# A nanobody against the HicA toxin: review of a ranked series of variants

The nanobody covered a patch of the HicA toxin from Actinomycetes where a helix lies beside strands and a loop. The helix offered tryptophan, leucine and alanine side chains among polar neighbours, a strand supplied a glutamate, and the loop ran from an isoleucine to a lysine. All structures and binding effects described here were predicted by computer, and none was measured in an experiment.

Target sequence: MGQPHLSSHHRRTLQKILDHPVSHNIEWHDVLSLLAEVGTVDERHDGKIRLAIGSASEVIEIPVTKDLDTETVVQLRRILTQAGYGKS

Starting nanobody: EVQLLESGGGLVQPGGSLRLSCAASGFTIMIYSMSWVRQAPGKGPEWVSGILGFSGDTYYADSVKGRFTISRDNSKNTLYLQMNSLRAEDTAVYYCARVLGRRLDYFENMDYRGQGTLVTVSS

Modelled complex:
Amino acid sequence: MGQPHLSSHHRRTLQKILDHPVSHNIEWHDVLSLLAEVGTVDERHDGKIRLAIGSASEVIEIPVTKDLDTETVVQLRRILTQAGYGKS
Amino acid sequence: EVQLLESGGGLVQPGGSLRLSCAASGFTIMIYSMSWVRQAPGKGPEWVSGILGFSGDTYYADSVKGRFTISRDNSKNTLYLQMNSLRAEDTAVYYCARVLGRRLDYFENMDYRGQGTLVTVSS
């Protein structure tokens, strides 16, 4: 499961998530666009968000700002890597 | 479960006004972008207006600029469309849609929409 159908915009967003050190200019809107292409987003009753990509799943806090914090970016990196994006 | 429920449609004379509501459940409306889309009988869907998540910046199709106002009430988890100076060509079923991303007029980015509310503008 690579990224054979990702647009250049989605690839850029993916690269920002994977880059070290953690970027502070990753916007939730761009992540949502990427997740619509590769997975699903479900808001839970307890105010958290379940992300699913293939068989991988992660639960994050609802974003409070448009730019994601470091913890959320690390969680996104984890699920994307588990789903086969960003081989290393 | 994500649900969107439109209301406020009806029969109105040209020049009249209506306010549409879209009650959202199963997600927090403020963190997503939202759009209004309409579909007239026998026509394809037409994007009307949208509002960006977080910032709340608003955008309009040229055909409705100056007459329609999109807004939201985050505390009620509800999106609105105030429609003024209505014309016969505004007759359509109006849908609200949740948009994944910032391109408000791309139907491909709309992952949920409601059942719609009918607006009929007739003299």

At the start, binder T28, I31 and Y32 in CDR1 met target E43, W28, I62 and L32. In CDR2, binder G53 hydrogen-bonded to target H29, and binder F54 lay against target W28 and the loop. In CDR3, binder L100 rested on target L32 and A36, while binder R102 formed salt bridges with target E27 and D30.

Residues are numbered sequentially along each chain, without an antibody numbering scheme. Each round edited the nanobody that ranked best so far, called the reference, and was compared with it.

## Round 1: Y32→L and L100→I

With Y32→L in CDR1 and L100→I in CDR3, the variant ranked far worse than the starting design. Both original side chains had pressed against target L32, and binder L100 also reached target A36. The variant could not be placed reliably, so its contacts were unknown. Both replacements were hydrophobic, which suggests that this patch depends on shape as well as greasiness.

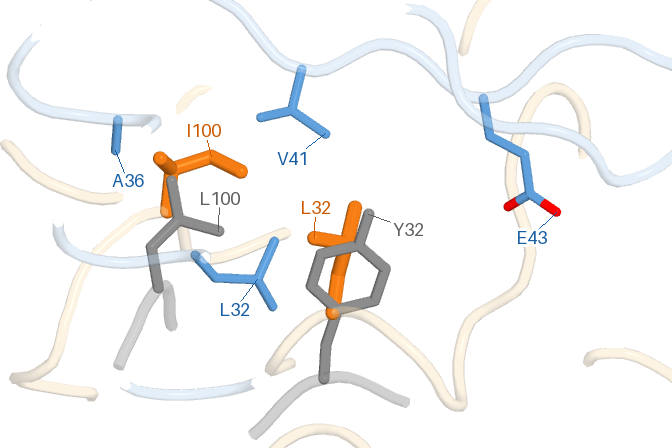
Y32→L and L100→I near target L32, A36, V41 and E43, with old side chains gray, new ones orange and target residues blue. Here and below, any dashes link polar atoms that lie close in one sampled model; the text follows the consensus of the predictions, so the two can differ.

## Round 2: G26→Y and Y32→F

The CDR1 edits G26→Y and Y32→F lowered predicted affinity. Binder G26 had only grazed target E43, while binder Y32 lay on target L32. No dependable binding position emerged. A bulky residue in place of glycine may have strained the loop, or the hydroxyl of Y32 may have mattered, but the pair did not separate these possibilities.

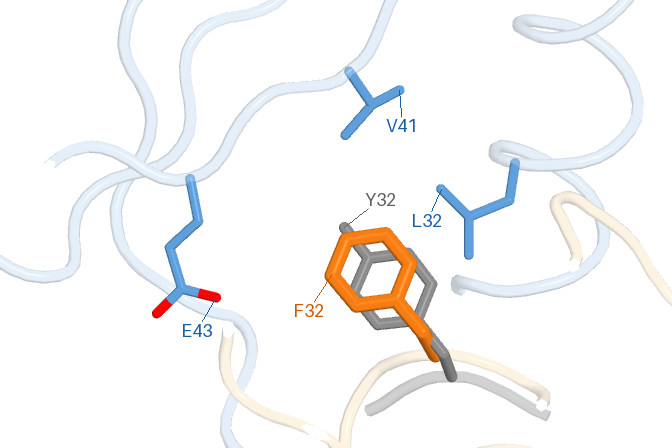
Y32→F beside target L32, V41 and E43.

## Round 3: G53→S and L100→Y

Combining G53→S in CDR2 with L100→Y in CDR3 put the design far behind in the prediction. The backbone of binder G53 had bonded to target H29, and binder L100 had fitted against the helix at target L32 and A36. The new arrangement was uncertain. A tyrosine ring may have been too large for the leucine's place, although this round alone could not assign the loss.

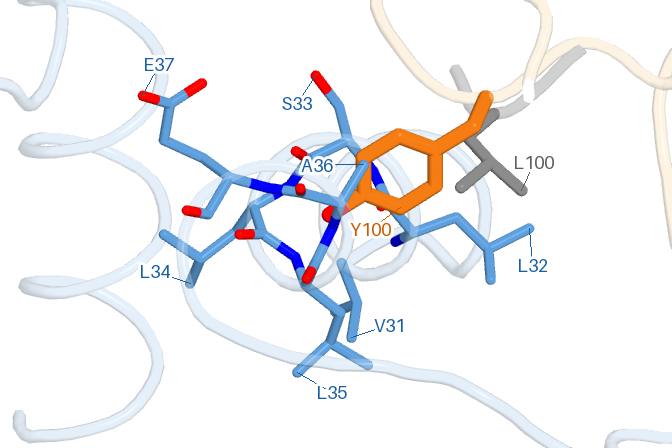
L100→Y, with the variant laid onto the reference pose, beside target residues V31 to E37.

## Round 4: Y32→F and L100→G

The variant carrying Y32→F and L100→G was predicted to bind much more weakly. As in round 1, both binder residues covering target L32 changed, and no trustworthy complex resulted. Glycine leaves no side chain to cover target L32 and A36, a plausible cost that could not be separated from the effect of the phenylalanine.

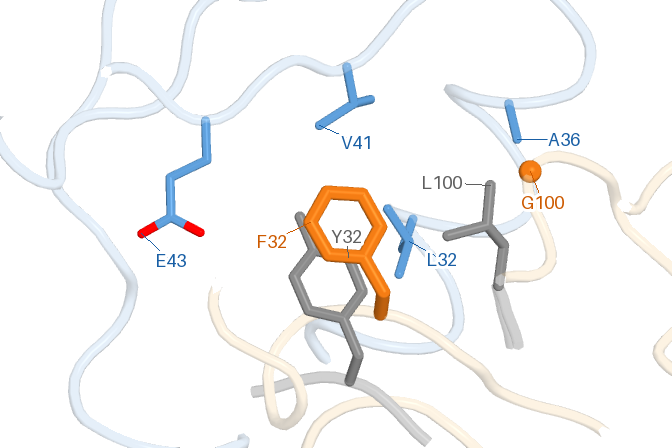
Y32→F and L100→G with target L32, A36, V41 and E43.

## Round 5: I31→W and R98→Y

After I31→W in CDR1 and R98→Y in CDR3, the modelled interface deteriorated sharply. Binder I31 had made a backbone hydrogen bond to target W28 and leaned on target I62, whereas binder R98 scarcely reached target V41. The variant's placement was unresolved. Tryptophan may have crowded the isoleucine's site, or the edit at the base of CDR3 may have reshaped that loop.

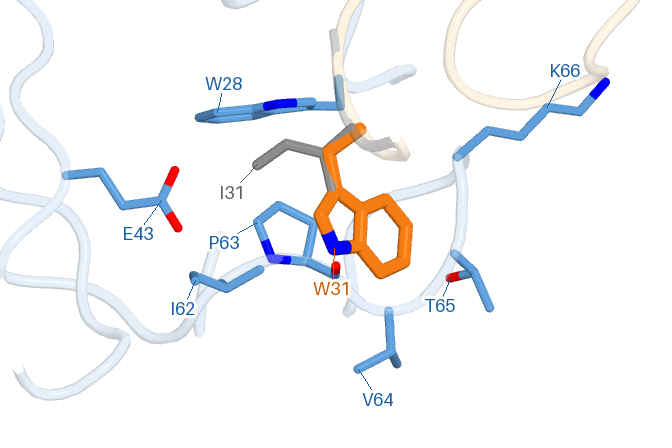
I31→W, with the variant superimposed on the reference pose, near target W28, E43 and I62 to K66.

## Round 6: S55→E and N109→M

S55→E in CDR2 and N109→M in CDR3 came out ahead in the prediction, and this variant became the reference. Neither original residue had kept steady contact with the target. Binder M109 now brushed target S33, A36 and E37, while binder E55 sat near the like charge of target E27.

Methionine may have added a little hydrophobic cover along the helix, but two neighbouring acids would normally repel. The contacts did not clearly explain the gain, and neither edit was tested alone.

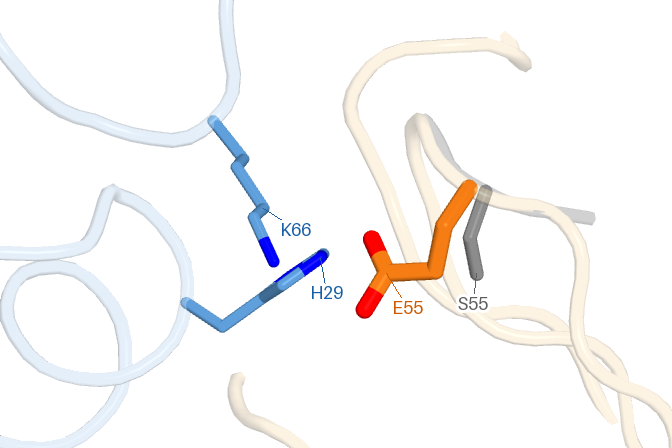
S55→E near target H29 and K66.

## Round 7: F54→L and R102→G

Predicted affinity was much lower with F54→L in CDR2 and R102→G in CDR3. Binder F54 had nestled against target W28 and the loop from P63 to K66, and binder R102 had paired with target E27 and D30. The variant had no reliable pose. An aromatic ring and a complementary charge were removed together, and either loss could have been costly.

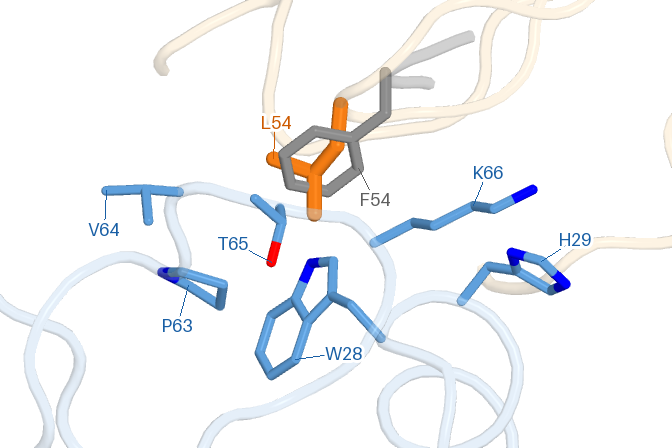
F54→L among target W28, H29 and P63 to K66.

## Round 8: F54→Y and G101→K

The design with F54→Y and the CDR3 edit G101→K ranked far worse. Binder G101 had lain close to target H29, L32 and S33, touching them lightly, so a long lysine may have lacked room. Tyrosine kept the ring at binder position 54 but added a hydroxyl that might be hard to accommodate there. Without a credible model of the complex, neither idea could be checked.

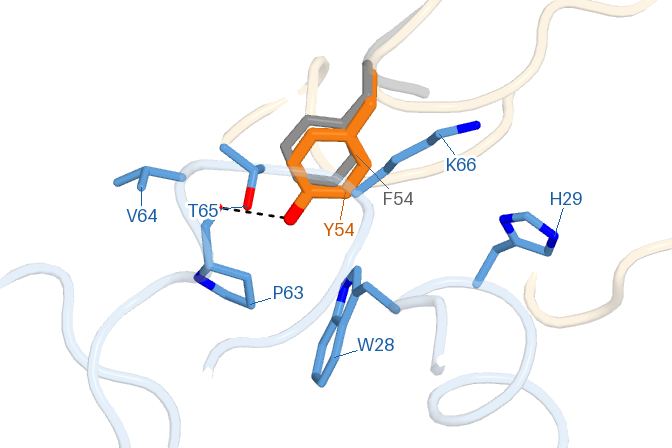
F54→Y beside target W28, H29 and the P63 to K66 loop.

## Round 9: T28→S and F54→I

T28→S in CDR1, together with F54→I, fell far behind the reference in the prediction. Binder T28 had hydrogen-bonded to target E43 through both backbone and side chain, and had touched target I62. The new contacts could not be established. Serine retains the hydroxyl but loses a methyl group, while branched isoleucine probably could not reproduce the flat face that F54 presented to the target.

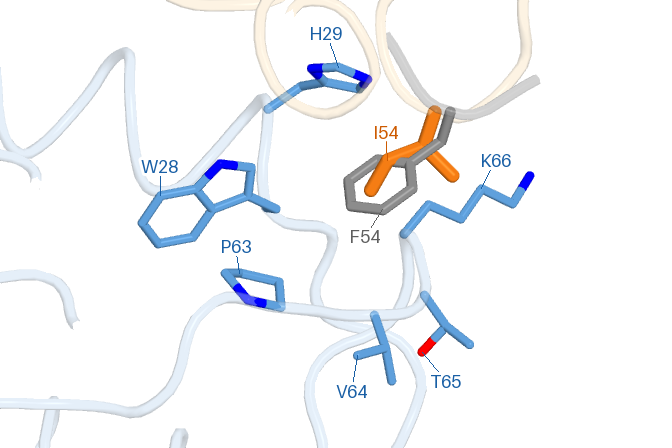
F54→I, with the variant overlaid on the reference pose, near target W28, H29 and P63 to K66.

## Round 10: F54→W

On its own, F54→W was predicted to weaken binding greatly. The phenylalanine's fit against target W28 and P63 to K66 gave way to an uncertain pose. This single edit showed that aromatic character was not enough at that position. The likeliest reading is that the site suited one ring and had too little room for the larger indole.

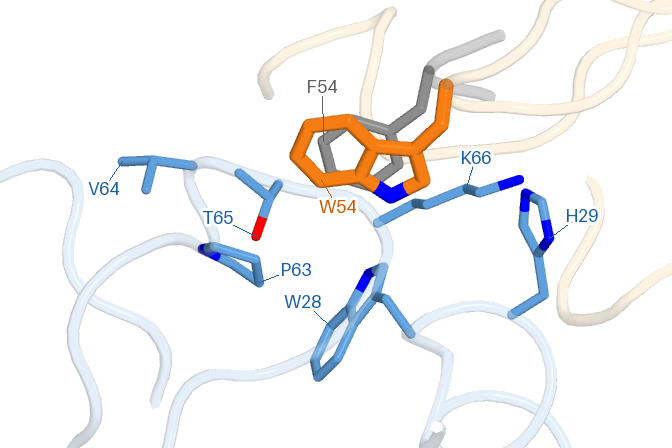
F54→W with target W28, H29 and P63 to K66.

## Round 11: E55→D and G101→D

E55→D and G101→D left the ranking essentially level, and the reference was kept. Where binder E55 had been near target E27, D55 lay against target K66 and formed a salt bridge with it. Binder D101 replaced the glycine's light contacts with a hydrogen bond to target S33.

Target H29 also gained a hydrogen bond from binder R102 and lost the one to the backbone of binder G53. The new polar contacts may have only repaid that loss and the cost of stripping water from charged groups.

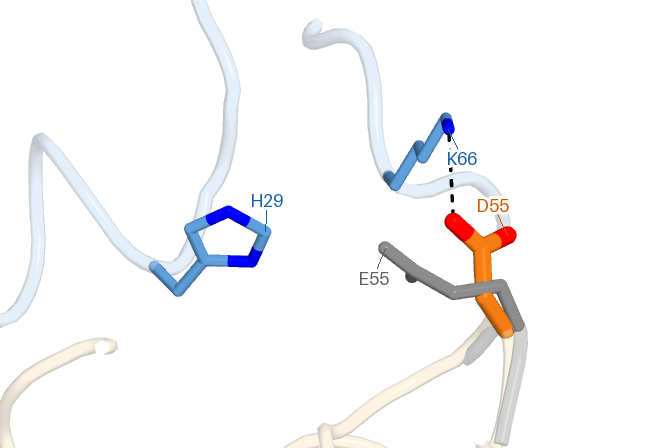
E55→D near target H29 and K66.

## Round 12: F54→H and G101→A

The modelled interface deteriorated severely with F54→H and G101→A. No well-defined complex was obtained. Histidine is smaller and more polar than phenylalanine, and probably suited target W28 and the adjoining loop less well. The methyl added at binder position 101 may have contributed, although the previous variant had accommodated a larger aspartate there.

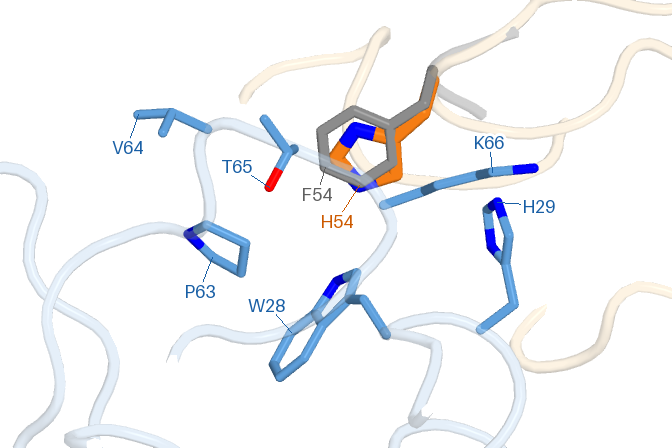
F54→H, with the variant placed on the reference pose, beside target W28, H29 and P63 to K66.

## Round 13: F27→R and G53→L

F27→R in CDR1 and G53→L in CDR2 gave a far worse ranking. Binder F27 had made only marginal contact with target E43, and binder G53 had bonded to target H29 through its backbone. The variant's position remained in doubt. A phenylalanine at this point often supports the fold of CDR1, so arginine may have acted indirectly, while leucine may have crowded target H29.

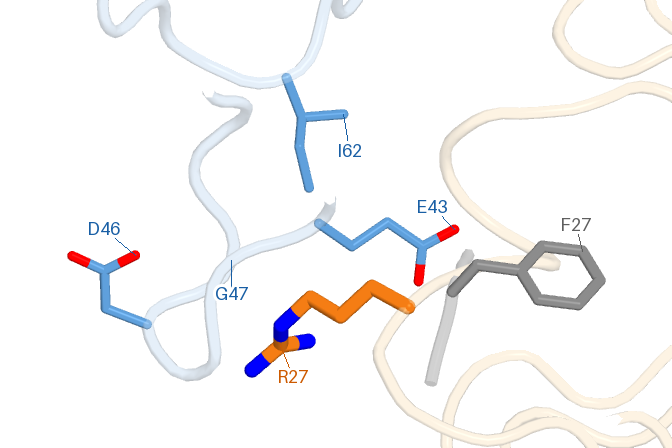
F27→R near target E43, D46, G47 and I62.

## Round 14: I31→L and F54→M

With I31→L and F54→M, the nanobody was predicted to bind far more weakly. Both original residues had rested on target W28, with binder I31 extending to target I62 and binder F54 to the rest of the loop. No reliable contacts could be read from the variant. As in round 1, keeping hydrophobicity while changing shape appeared insufficient.

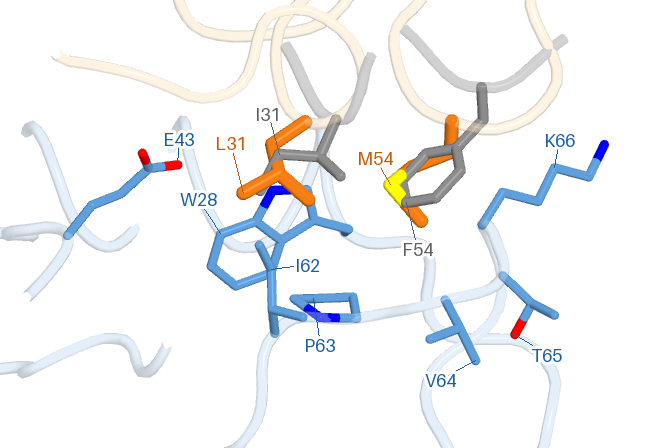
I31→L and F54→M with target W28, E43 and I62 to K66.

## Round 15: G53→S

G53→S alone ranked better and was carried forward. The glycine's backbone hydrogen bond to target H29 gave way to a faint contact from serine. Meanwhile, binder E55 left the vicinity of target E27 and settled against target K66 in a salt bridge.

Serine may have shifted CDR2 enough to exchange a repulsion for an attraction. The result also pointed to L100→Y as the more likely cause of the loss in round 3.

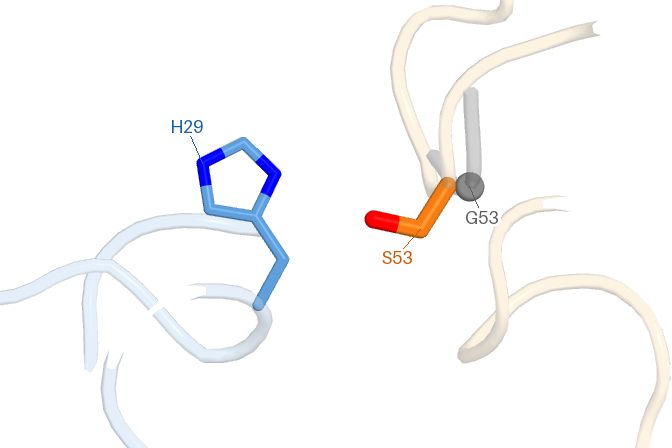
G53→S beside target H29.

## Round 16: I29→F and R103→Y

Predicted affinity rose with I29→F in CDR1 and R103→Y in CDR3, and both edits entered the reference. Binder position 29 had no persistent target contact before or after. Binder R103 had also lacked one, but Y103 lay against target S33. Elsewhere, binder L52 came to rest on target H29, and binder E55 lost its packing and salt bridge with target K66.

Broader cover of the helix may explain the gain, although an internal effect of F29 could not be excluded.

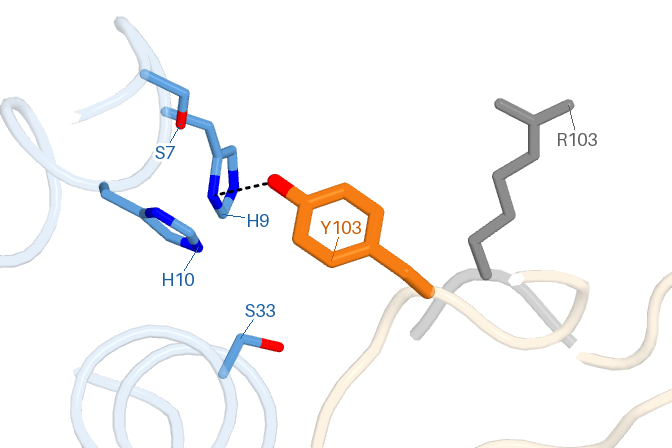
R103→Y near target S7, H9, H10 and S33.

## Round 17: S53→G and L100→Y

The variant with S53→G and L100→Y came out far behind in the prediction and was not kept. Binder S53 had lightly touched target W28 and H29, whereas glycine grazed only H29. Binder Y100 retained the leucine's contacts with target L32 and A36, and also reached target V41 and hydrogen-bonded to its backbone. Binder R102 and M109 gained packing against target D30 and A36 respectively, while binder L52 lost target H29.

The added contacts did not account for the poor result. Undoing the favourable serine probably cost something, and tyrosine may have fitted only with strain, since both variants containing Y100 ranked far worse.

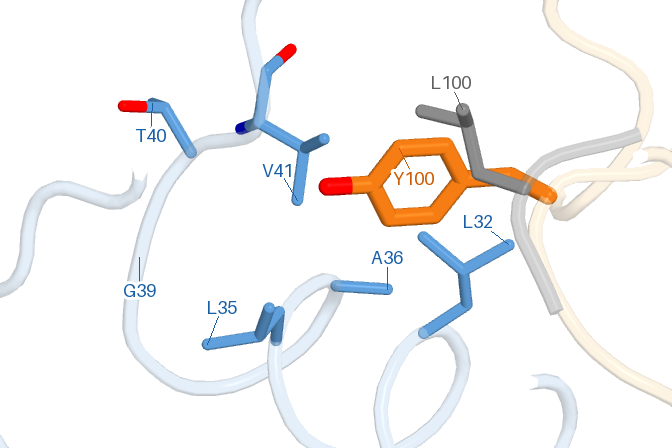
L100→Y with target L32, L35, A36 and G39 to V41.

## The final design

The best design was the variant from round 16, carrying I29→F, G53→S, S55→E, R103→Y and N109→M. It ranked far better than the start, and its interface was predicted with confidence.

Final nanobody: EVQLLESGGGLVQPGGSLRLSCAASGFTFMIYSMSWVRQAPGKGPEWVSGILSFEGDTYYADSVKGRFTISRDNSKNTLYLQMNSLRAEDTAVYYCARVLGRYLDYFEMMDYRGQGTLVTVSS

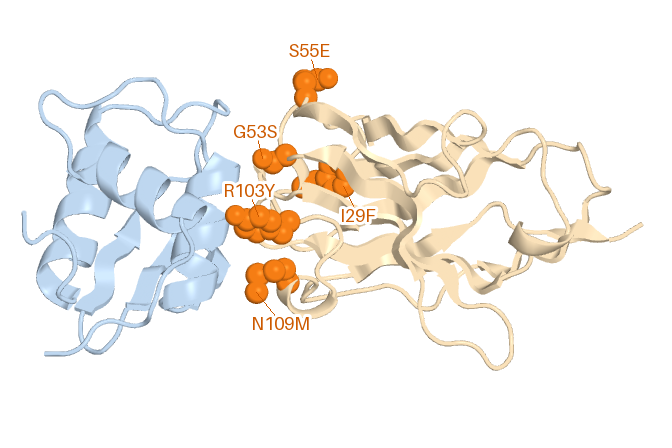
The whole final complex, with the target pale blue, the binder pale orange and side chains that differ from the start shown as orange spheres.

## What this target wants from a binder

The predictions favoured closely fitted hydrophobic side chains around target W28 and L32. Binder F54 and I31 covered W28 and the I62 to K66 loop, while binder Y32 and L100 covered L32, with L100 extending to A36. Every variant that altered one of these four binder residues ranked worse, although only F54→W was tested alone.

Polar contacts surrounded that core. In the final model, binder T28 hydrogen-bonded to target E43, and the backbone of binder I31 bonded to target W28. Binder R102 supplied a positive charge for target D30 and backbone hydrogen bonds to target H29 and S33.

The predicted gains came at the margins: a small serine at binder position 53, and the pairs E55 with M109 and F29 with Y103. The predictions therefore favour keeping the core and varying its rim. They argue against replacing the phenylalanine at binder position 54, resizing the leucine at 100, or assuming that an extra hydrogen bond or salt bridge will improve a design.